# Designing a minibinder against a Sphingobacterium lipocalin-like domain-containing protein

Target sequence: MAIGLASCSKETLNYAERDTALNLLRANKWFSVVETTKEEGKEPEVDTLVGDDETQYIEFRANNNAYIMLKDANFAPAIPYSMPEKKTLVFDGVTYQIQESLIGSIKKFTGVNVTGTTTRTIVFTRR

Starting binder: QERLSPEEKERLFEELAREVMEKNGISPDDERVFDFLKIIARLEYRRIRRSGESIEALYALMLGQ

Predicted structure:
């Protein structure tokens, strides 16, 4: 239906894709979250927020907070997140551009933030 | 700012967690508190390094000065 497809606004499609990504985030346990920070002229720094060791994972909740779960029973302090646009993730105060299309059963996604000469690359992996 | 290896960071987070537990009279065998405090240290480290502050700010935050 070409006419029906042409009548969808870019804004409507943006928020539909955003909501699909949010559902993917919220439906899964993310067992690896690793950020690499590269500053011009320096060696990269690697930060493991959650390791792939099965004792820790991030769970995104509908209340716009993510929680680091420990051994399935414990919660860390709330980590604010949101998706104001398709492929835009705000996580712990950093705005990342998601590099993948978050549809279907994707198991890994990458967010990139560039601020000045610093690039932050964060990778979330689920089972 | 000084870059830490993953191993150096894990030692830092363990040290901070142990010091907070000792200061607050929490049993050193309480693995749940230890693991929680390491999680807090990891999150605050990320935030402090992102803001351009030194590792000394992390110590001050976690130990109350």
């Amino acid at each position: 239906m070409a006419i029906g497809l042409a009548s969808c606004s870019k804004e409507t499609l943006n928020y539909a894709e955003r909501d699909t990504a949010l559902n993917l985030l919220r439906a899964n346990k993310w067992f690896s979250v690793v950020e690499t920070t590269k500053e011009e002229g320096k060696e990269p720094e690697v930060d493991t927020l959650v390791g792939d060791d099965e004792t820790q994972y991030i769970e995104f909740r509908a209340n716009n907070n993510a929680y680091i779960m420990l051994k399935d029973a414990n919660f860390a302090p709330a980590i604010p997140y949101s998706m104001p646009e398709k492929k835009t993730l705000v996580f712990d105060g950093v705005t990342y551009q998601i590099q993948e299309s978050l549809i279907g059963s994707i198991k890994k996604f990458t967010g990139v933030n560039v601020t000045g000469t610093t690039t932050r690359t964060i990778v979330f992996t689920r089972r | 700012q000084e870059r830490l290896s993953p191993e150096e960071k894990e030692r830092l987070f363990e040290e901070l967690a142990r010091e907070v537990m000792e200061k607050n009279g929490i049993s050193p065998d309480d693995e749940r508190v230890f693991d929680f405090l390491k999680i807090i240290a990891r999150l605050e480290y990320r935030r402090i390094r992102r803001s351009g502050e030194s590792i000394e700010a992390l110590y001050a935050l976690m130990l109350g000065q």

The structures and binding effects described here, however plausible, are computed predictions rather than measurements.

## Y45M/R49P

In the binder's second helix, Tyr45 hydrogen-bonds to target Glu45, and Arg49 forms a salt bridge with the same carboxylate. For this binder, Y45M/R49P is predicted to hinder binding. Neither replacement keeps a steady contact. Both polar partners for the glutamate are gone, and proline probably strains the helix too.

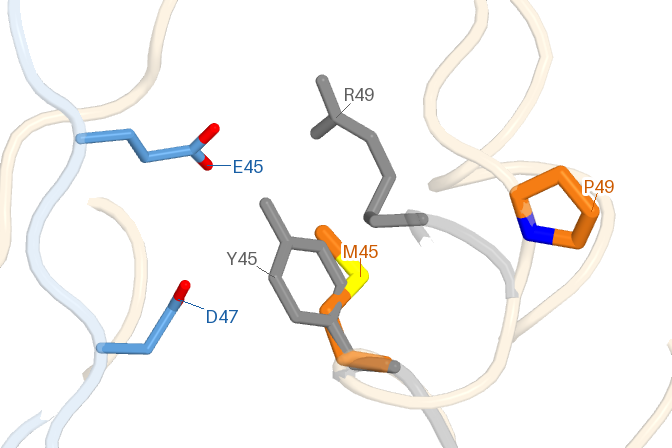
Y45M/R49P near target Glu45 and Asp47, with old side chains gray, new ones orange and target residues blue. Only one of the repeated predictions is pictured each time, with dashes for its possible hydrogen bonds; the text counts only contacts that most of the models share.

## R3E/R46M

Binder Arg3, in the N-terminal loop, pairs with target Glu39 and Glu45; Arg46, on the second helix, pairs with target Glu35 and Asp92. If the binder takes on R3E/R46M, its predicted engagement will likely be preserved. Glu3 faces like charges, while Met46 packs against target Glu35, Asp47 and Leu49, so a loss and a gain may be cancelling.

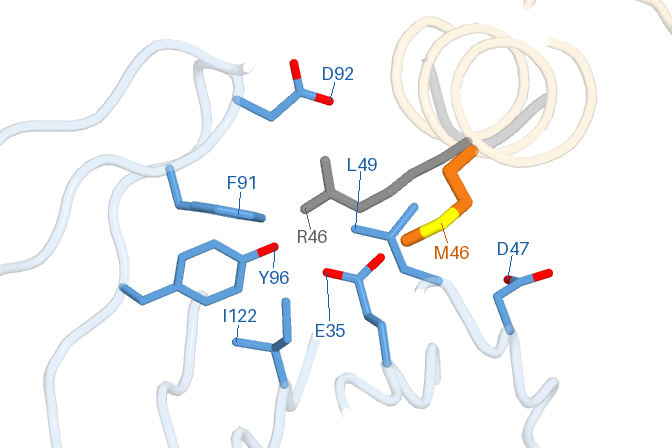
R46M among target Glu35, Asp47, Leu49 and Asp92.

## D35S/I39Y/R42E

Along the binder's second helix, Asp35 touches target Leu70, Ile39 rests on target Ile68 and Leu70, and Arg42 hydrogen-bonds to target Gln56. Predicted binding with D35S/I39Y/R42E worsens sharply. The variant has no reliable placement, so I can only suspect tyrosine's bulk or the extra acid facing an acidic surface.

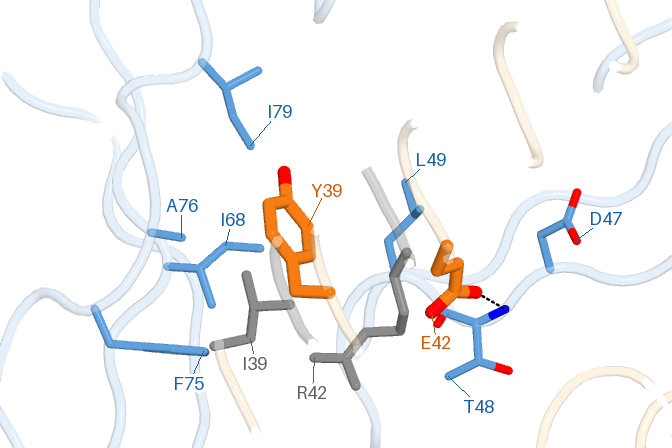
I39Y/R42E near target Asp47, Leu49 and Ile68.

## F36P/R42N/R47L

Binder Phe36 lies against target Phe75, Arg42 reaches target Gln56, and Arg47 pairs with target Asp92. F36P/R42N/R47L flags a possible large loss of predicted affinity. Again the docking is uncertain. A helical proline and the removal of two positive charges are both plausible causes.

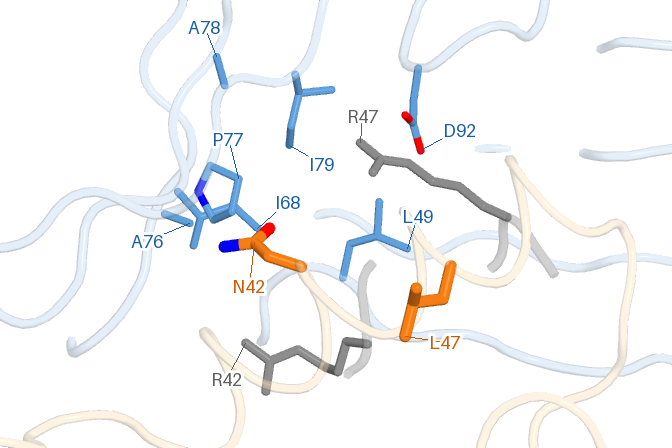
R42N/R47L laid onto the earlier pose, near target Leu49, Ile79 and Asp92.

## R42K/R49K

Binder Arg42 and Arg49 engage target Gln56 and Glu45, respectively. If the binder undergoes R42K/R49K, its complex is expected to form more readily, and this variant becomes the current lead. Lys42 bonds to the backbone of target Thr48 and pairs with Asp52, while Lys49 bridges target Glu45 and Asp47. Lysine's compact charged tip may fit these acids better, though the changes share the credit.

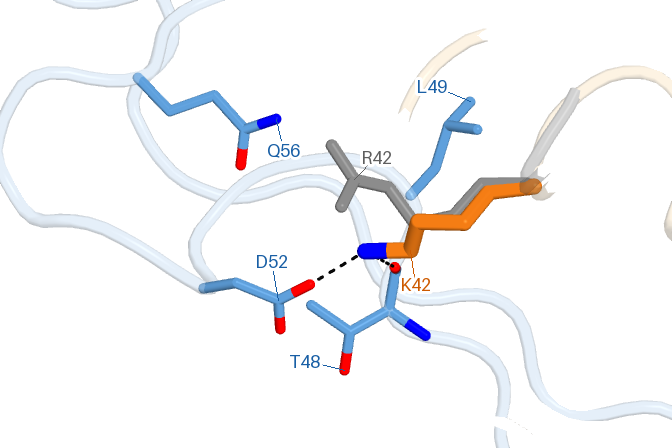
R42K beside target Thr48, Leu49, Asp52 and Gln56.

## R3K/F36L/K49N

Binder Arg3 bonds to the backbone of target Glu43, Phe36 touches target Phe75, and Lys49 bridges target Glu45 and Asp47. For this binder, R3K/F36L/K49N is modelled as hindering binding. Leu36 reaches target Leu70, Phe75 and Pro77, but Lys3 only grazes the surface and Asn49 loses touch. The missing polar contacts probably outweigh the added packing.

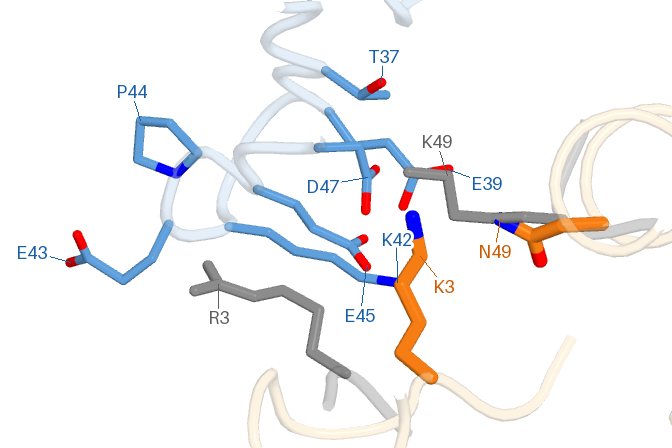
R3K/K49N near target Glu43, Glu45 and Asp47.

## L4M/D35N

Binder Leu4, in the N-terminal loop, brushes target Glu45, and Asp35 lies against target Leu70. With L4M/D35N, predicted engagement will likely stay about the same, and the current lead stands. Both replacements make only glancing contact, suggesting that neither old side chain contributes much.

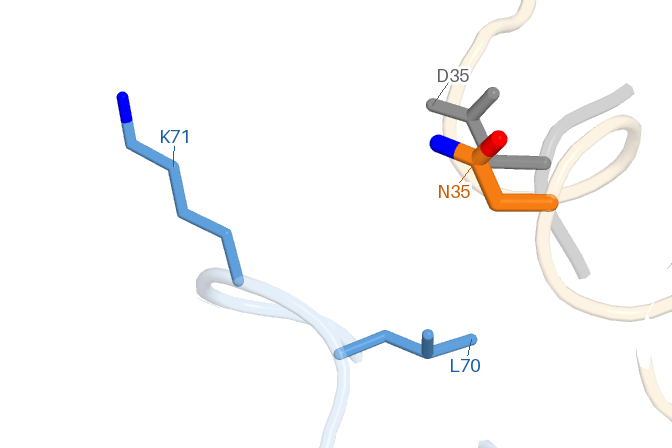
D35N beside target Leu70 and Lys71.

## F36Y/R46M

Binder Phe36 contacts target Phe75, while Arg46 pairs with target Glu35 and Asp92 and hydrogen-bonds to Tyr96. Computed binding with F36Y/R46M improves, and both changes enter the current lead. Tyr36 stays on target Phe75, and Met46 lies across target Glu35, Asp47 and Leu49. Packing can apparently replace the salt bridges here, although the tyrosine may also contribute.

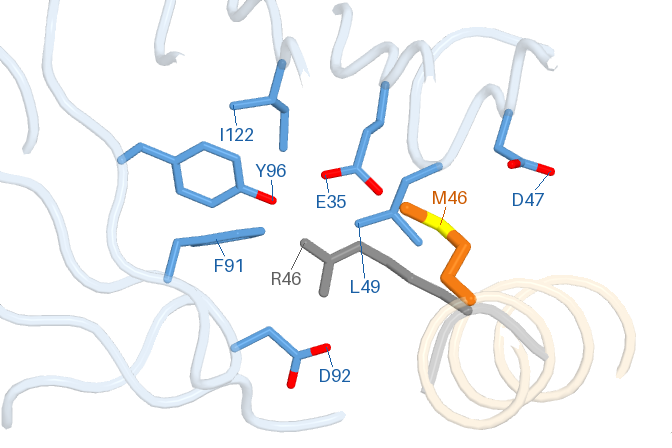
R46M with target Glu35, Leu49, Asp92 and Tyr96.

## I39M/M46R

Binder Ile39 covers target Ile68 and Leu70, and Met46 covers target Glu35, Asp47 and Leu49. I39M/M46R registers as a possible no-op for predicted affinity, and is not kept. Met39 trades target Leu70 for Pro77, while Arg46 recovers its salt bridges. Either both changes matter little or they offset each other.

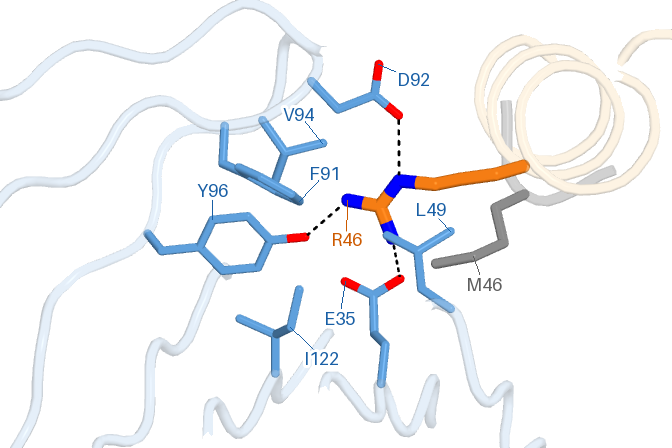
M46R among target Glu35, Asp92 and Tyr96.

## I39M/L43I

A helical turn apart, binder Ile39 touches target Ile68 and Leu70, and Leu43 touches target Leu49 and Ile79. If the binder undergoes I39M/L43I, the modelled complex forms more readily, making this the current lead. Met39 spans target Ile68, Leu70 and Pro77, and Ile43 joins it on Ile68 and Pro77. Flexible methionine beside branched isoleucine seems to fill this hydrophobic patch better.

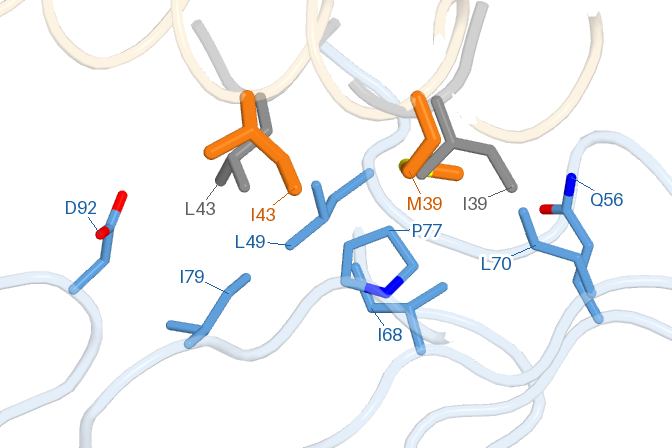
I39M/L43I over target Ile68, Leu70, Pro77 and Ile79.

## I43M/R47T

Binder Ile43 sits on target Ile68 and Pro77, and Arg47 pairs with target Asp92. For this binder, I43M/R47T is expected to hinder binding. Met43 keeps the packing and adds target Ile79, but short, neutral Thr47 scarcely reaches the aspartate. The lost salt bridge is the likelier cause.

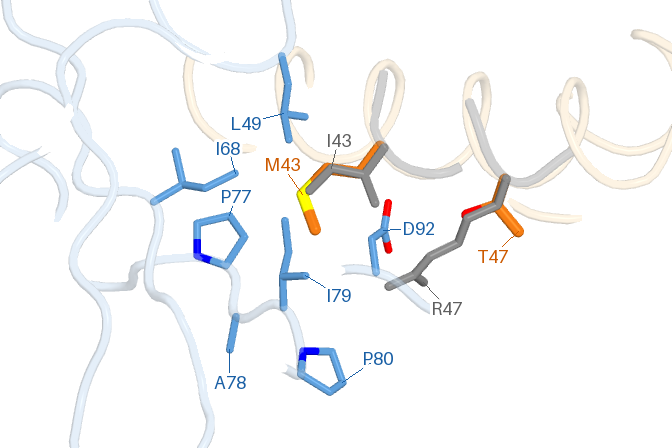
I43M/R47T near target Ile68, Pro77, Ile79 and Asp92.

## M39F/I40Y/R47K

Binder Met39 and Ile40 both touch target Pro77, with Met39 also on Ile68 and Leu70; binder Arg47 holds target Asp92. If the binder takes on M39F/I40Y/R47K, its predicted engagement will likely be severely impaired. No dependable binding mode emerges. Two adjacent rings may overcrowd the patch, though the shorter lysine could also matter.

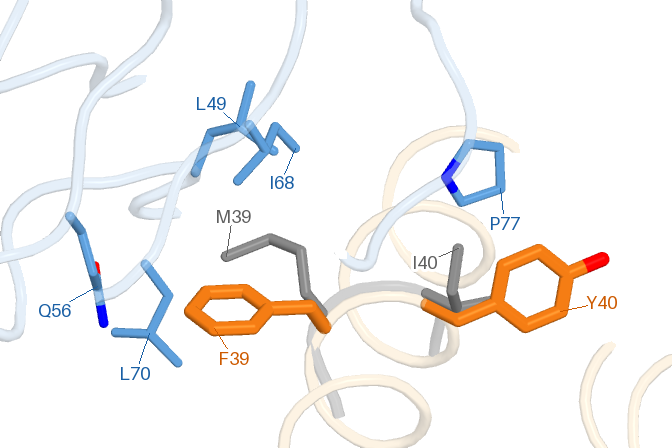
M39F/I40Y near target Ile68, Leu70 and Pro77.

## K9Y/R50E

Lys9, on the binder's first helix, pairs with target Glu45 and Asp47 and bonds to the backbone of Val46. Binder Arg50, on the second, pairs with target Glu35 and Asp92. Modelled binding with K9Y/R50E worsens greatly. The binder docks differently, with Tyr9 making no lasting contact and Glu50 skimming target Leu5 and Ala6. Removing one positive anchor and reversing another probably makes the acidic site inhospitable.

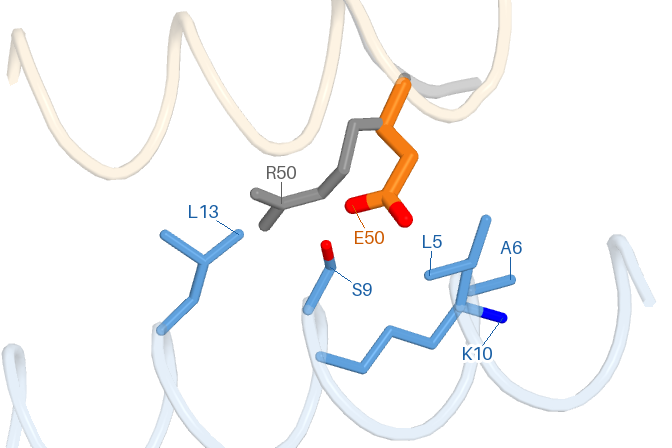
R50E near target Leu5 and Ala6, with the old binder laid onto the new pose.

## R3N/R47Y

Binder Arg3 bonds to the backbone of target Glu43 and Pro44 and pairs with Glu45; binder Arg47 pairs with target Asp92. The flag on R3N/R47Y is a possible steep drop in predicted affinity. Asn3 retains the bond to target Glu43, but Tyr47 disengages, and both salt bridges vanish. Since even Glu3 was tolerated alongside R46M, I suspect position 47 more.

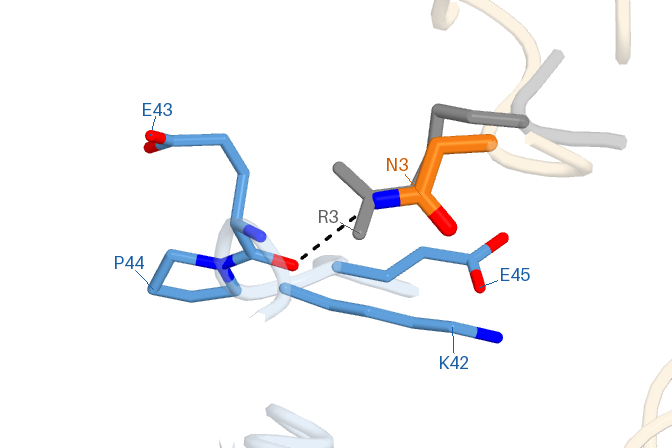
R3N beside target Lys42, Glu43, Pro44 and Glu45.

## M39Y/K42H

Binder Met39 covers the target's Ile68 patch, while Lys42 engages target Thr48, Leu49 and Asp52. With M39Y/K42H, the complex is predicted to form far less readily. Tyr39 hydrogen-bonds to target Gln56 but leaves Pro77, and His42 shifts to target Asp47. The new hydrogen bonds apparently cannot repay the lost salt bridge and altered packing.

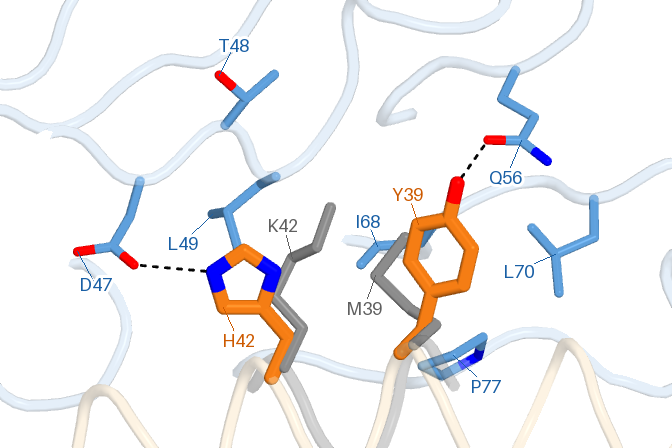
M39Y/K42H among target Asp47, Gln56, Ile68 and Leu70.

## M46I/R47M

Binder Met46 lies on target Glu35, Asp47 and Leu49, and Arg47 pairs with target Asp92. For this binder, M46I/R47M greatly hinders predicted binding. Ile46 no longer reaches target Glu35, and Met47 turns to target Ile79. Shorter reach and another loss of the Asp92 salt bridge could both contribute.

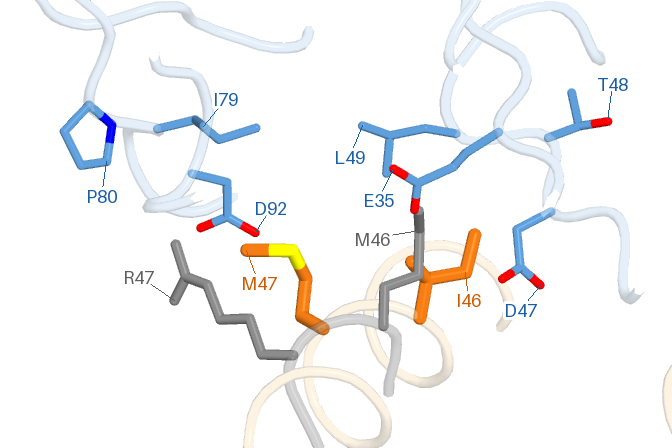
M46I/R47M near target Glu35, Leu49, Ile79 and Asp92.

## Y36F/K42R

Binder Tyr36 now touches target Leu70, Phe75 and Pro77, and Lys42 pairs with target Asp52. If the binder takes on Y36F/K42R, its computed engagement will likely be impaired. Phe36 loses target Leu70, and Arg42 keeps the bond to target Thr48 but misses Asp52. Either loss could explain why these conservative reversions cost something.

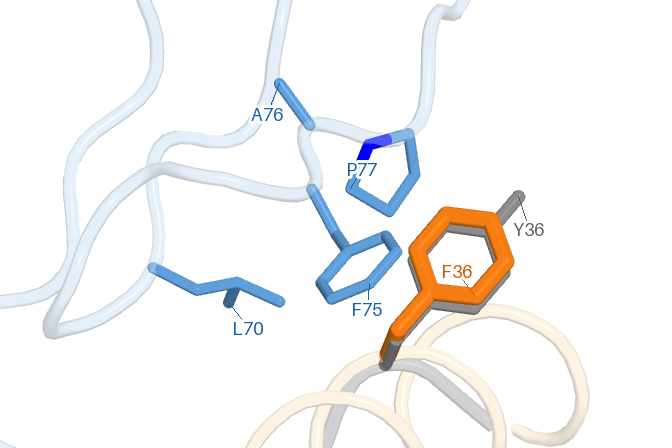
Y36F beside target Leu70, Phe75 and Pro77.

## P6A/R32G/D35R

Pro6, in the binder's first helix, has no steady target contact. Early in the second, Arg32 rests on target Asp72 and Asp35 grazes target Leu70. Predicted binding with P6A/R32G/D35R improves, and all three changes are kept. Ala6 stays clear and Gly32 hardly touches, but Arg35 bonds to the backbone of target Lys71 and pairs with Asp72. That new hold on the loop is the likeliest explanation, though it is not tested alone.

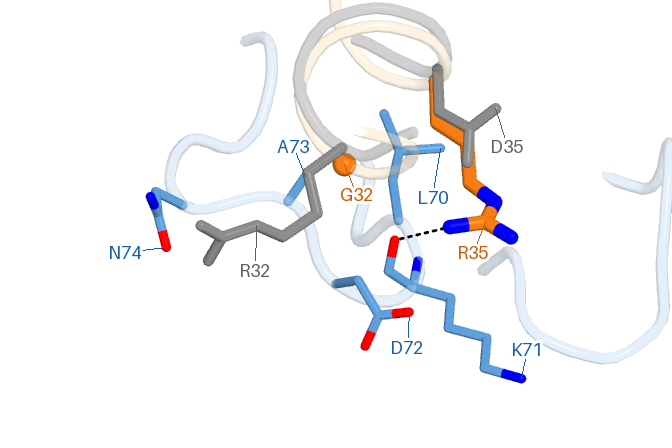
D35R/R32G beside target Lys71, Asp72 and Ala73.

## The resulting binder and the target's preferences

The best design overall is this last variant, with a confidently modelled interface and far better predicted binding than the start. It carries P6A/R32G/D35R/F36Y/I39M/R42K/L43I/R46M/R49K.

Final binder: QERLSAEEKERLFEELAREVMEKNGISPDDEGVFRYLKMIAKIEYMRIKRSGESIEALYALMLGQ

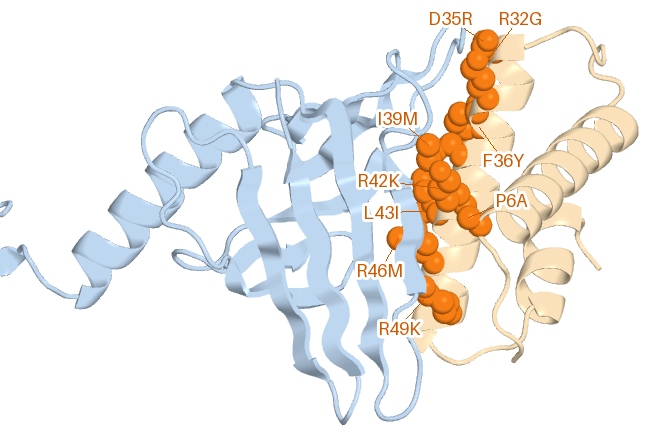
The whole final complex, target pale blue and binder pale orange, with side chains that differ from the start as orange spheres.

The predictions favor a helix that combines hydrophobic packing with well-placed positive charges. Binder Tyr36, Met39, Ile40 and Ile43 cover the patch formed by target Leu49, Ile68, Leu70, Phe75, Pro77 and Ile79. An aromatic ring suits binder position 36, while 39, 40 and 43 do best with aliphatic side chains. Position 46 accommodates a long, flexible side chain, with methionine in the best design.

Around that patch, the models favor basic binder residues: Arg3, Lys9 and Lys49 at target Glu45, the two lysines also reaching Asp47; Lys42 at target Asp52; Arg35 at target Asp72; and Arg47 and Arg50 at target Asp92. Binder Tyr45 adds a hydrogen bond to target Glu45.

They disfavor prolines within the second helix, rings at 39 or 40, acids at 42 or 50, uncharged residues at 49, and any replacement tried for Arg47. Because changes always came in groups, these are recurring or chemically plausible associations rather than isolated effects.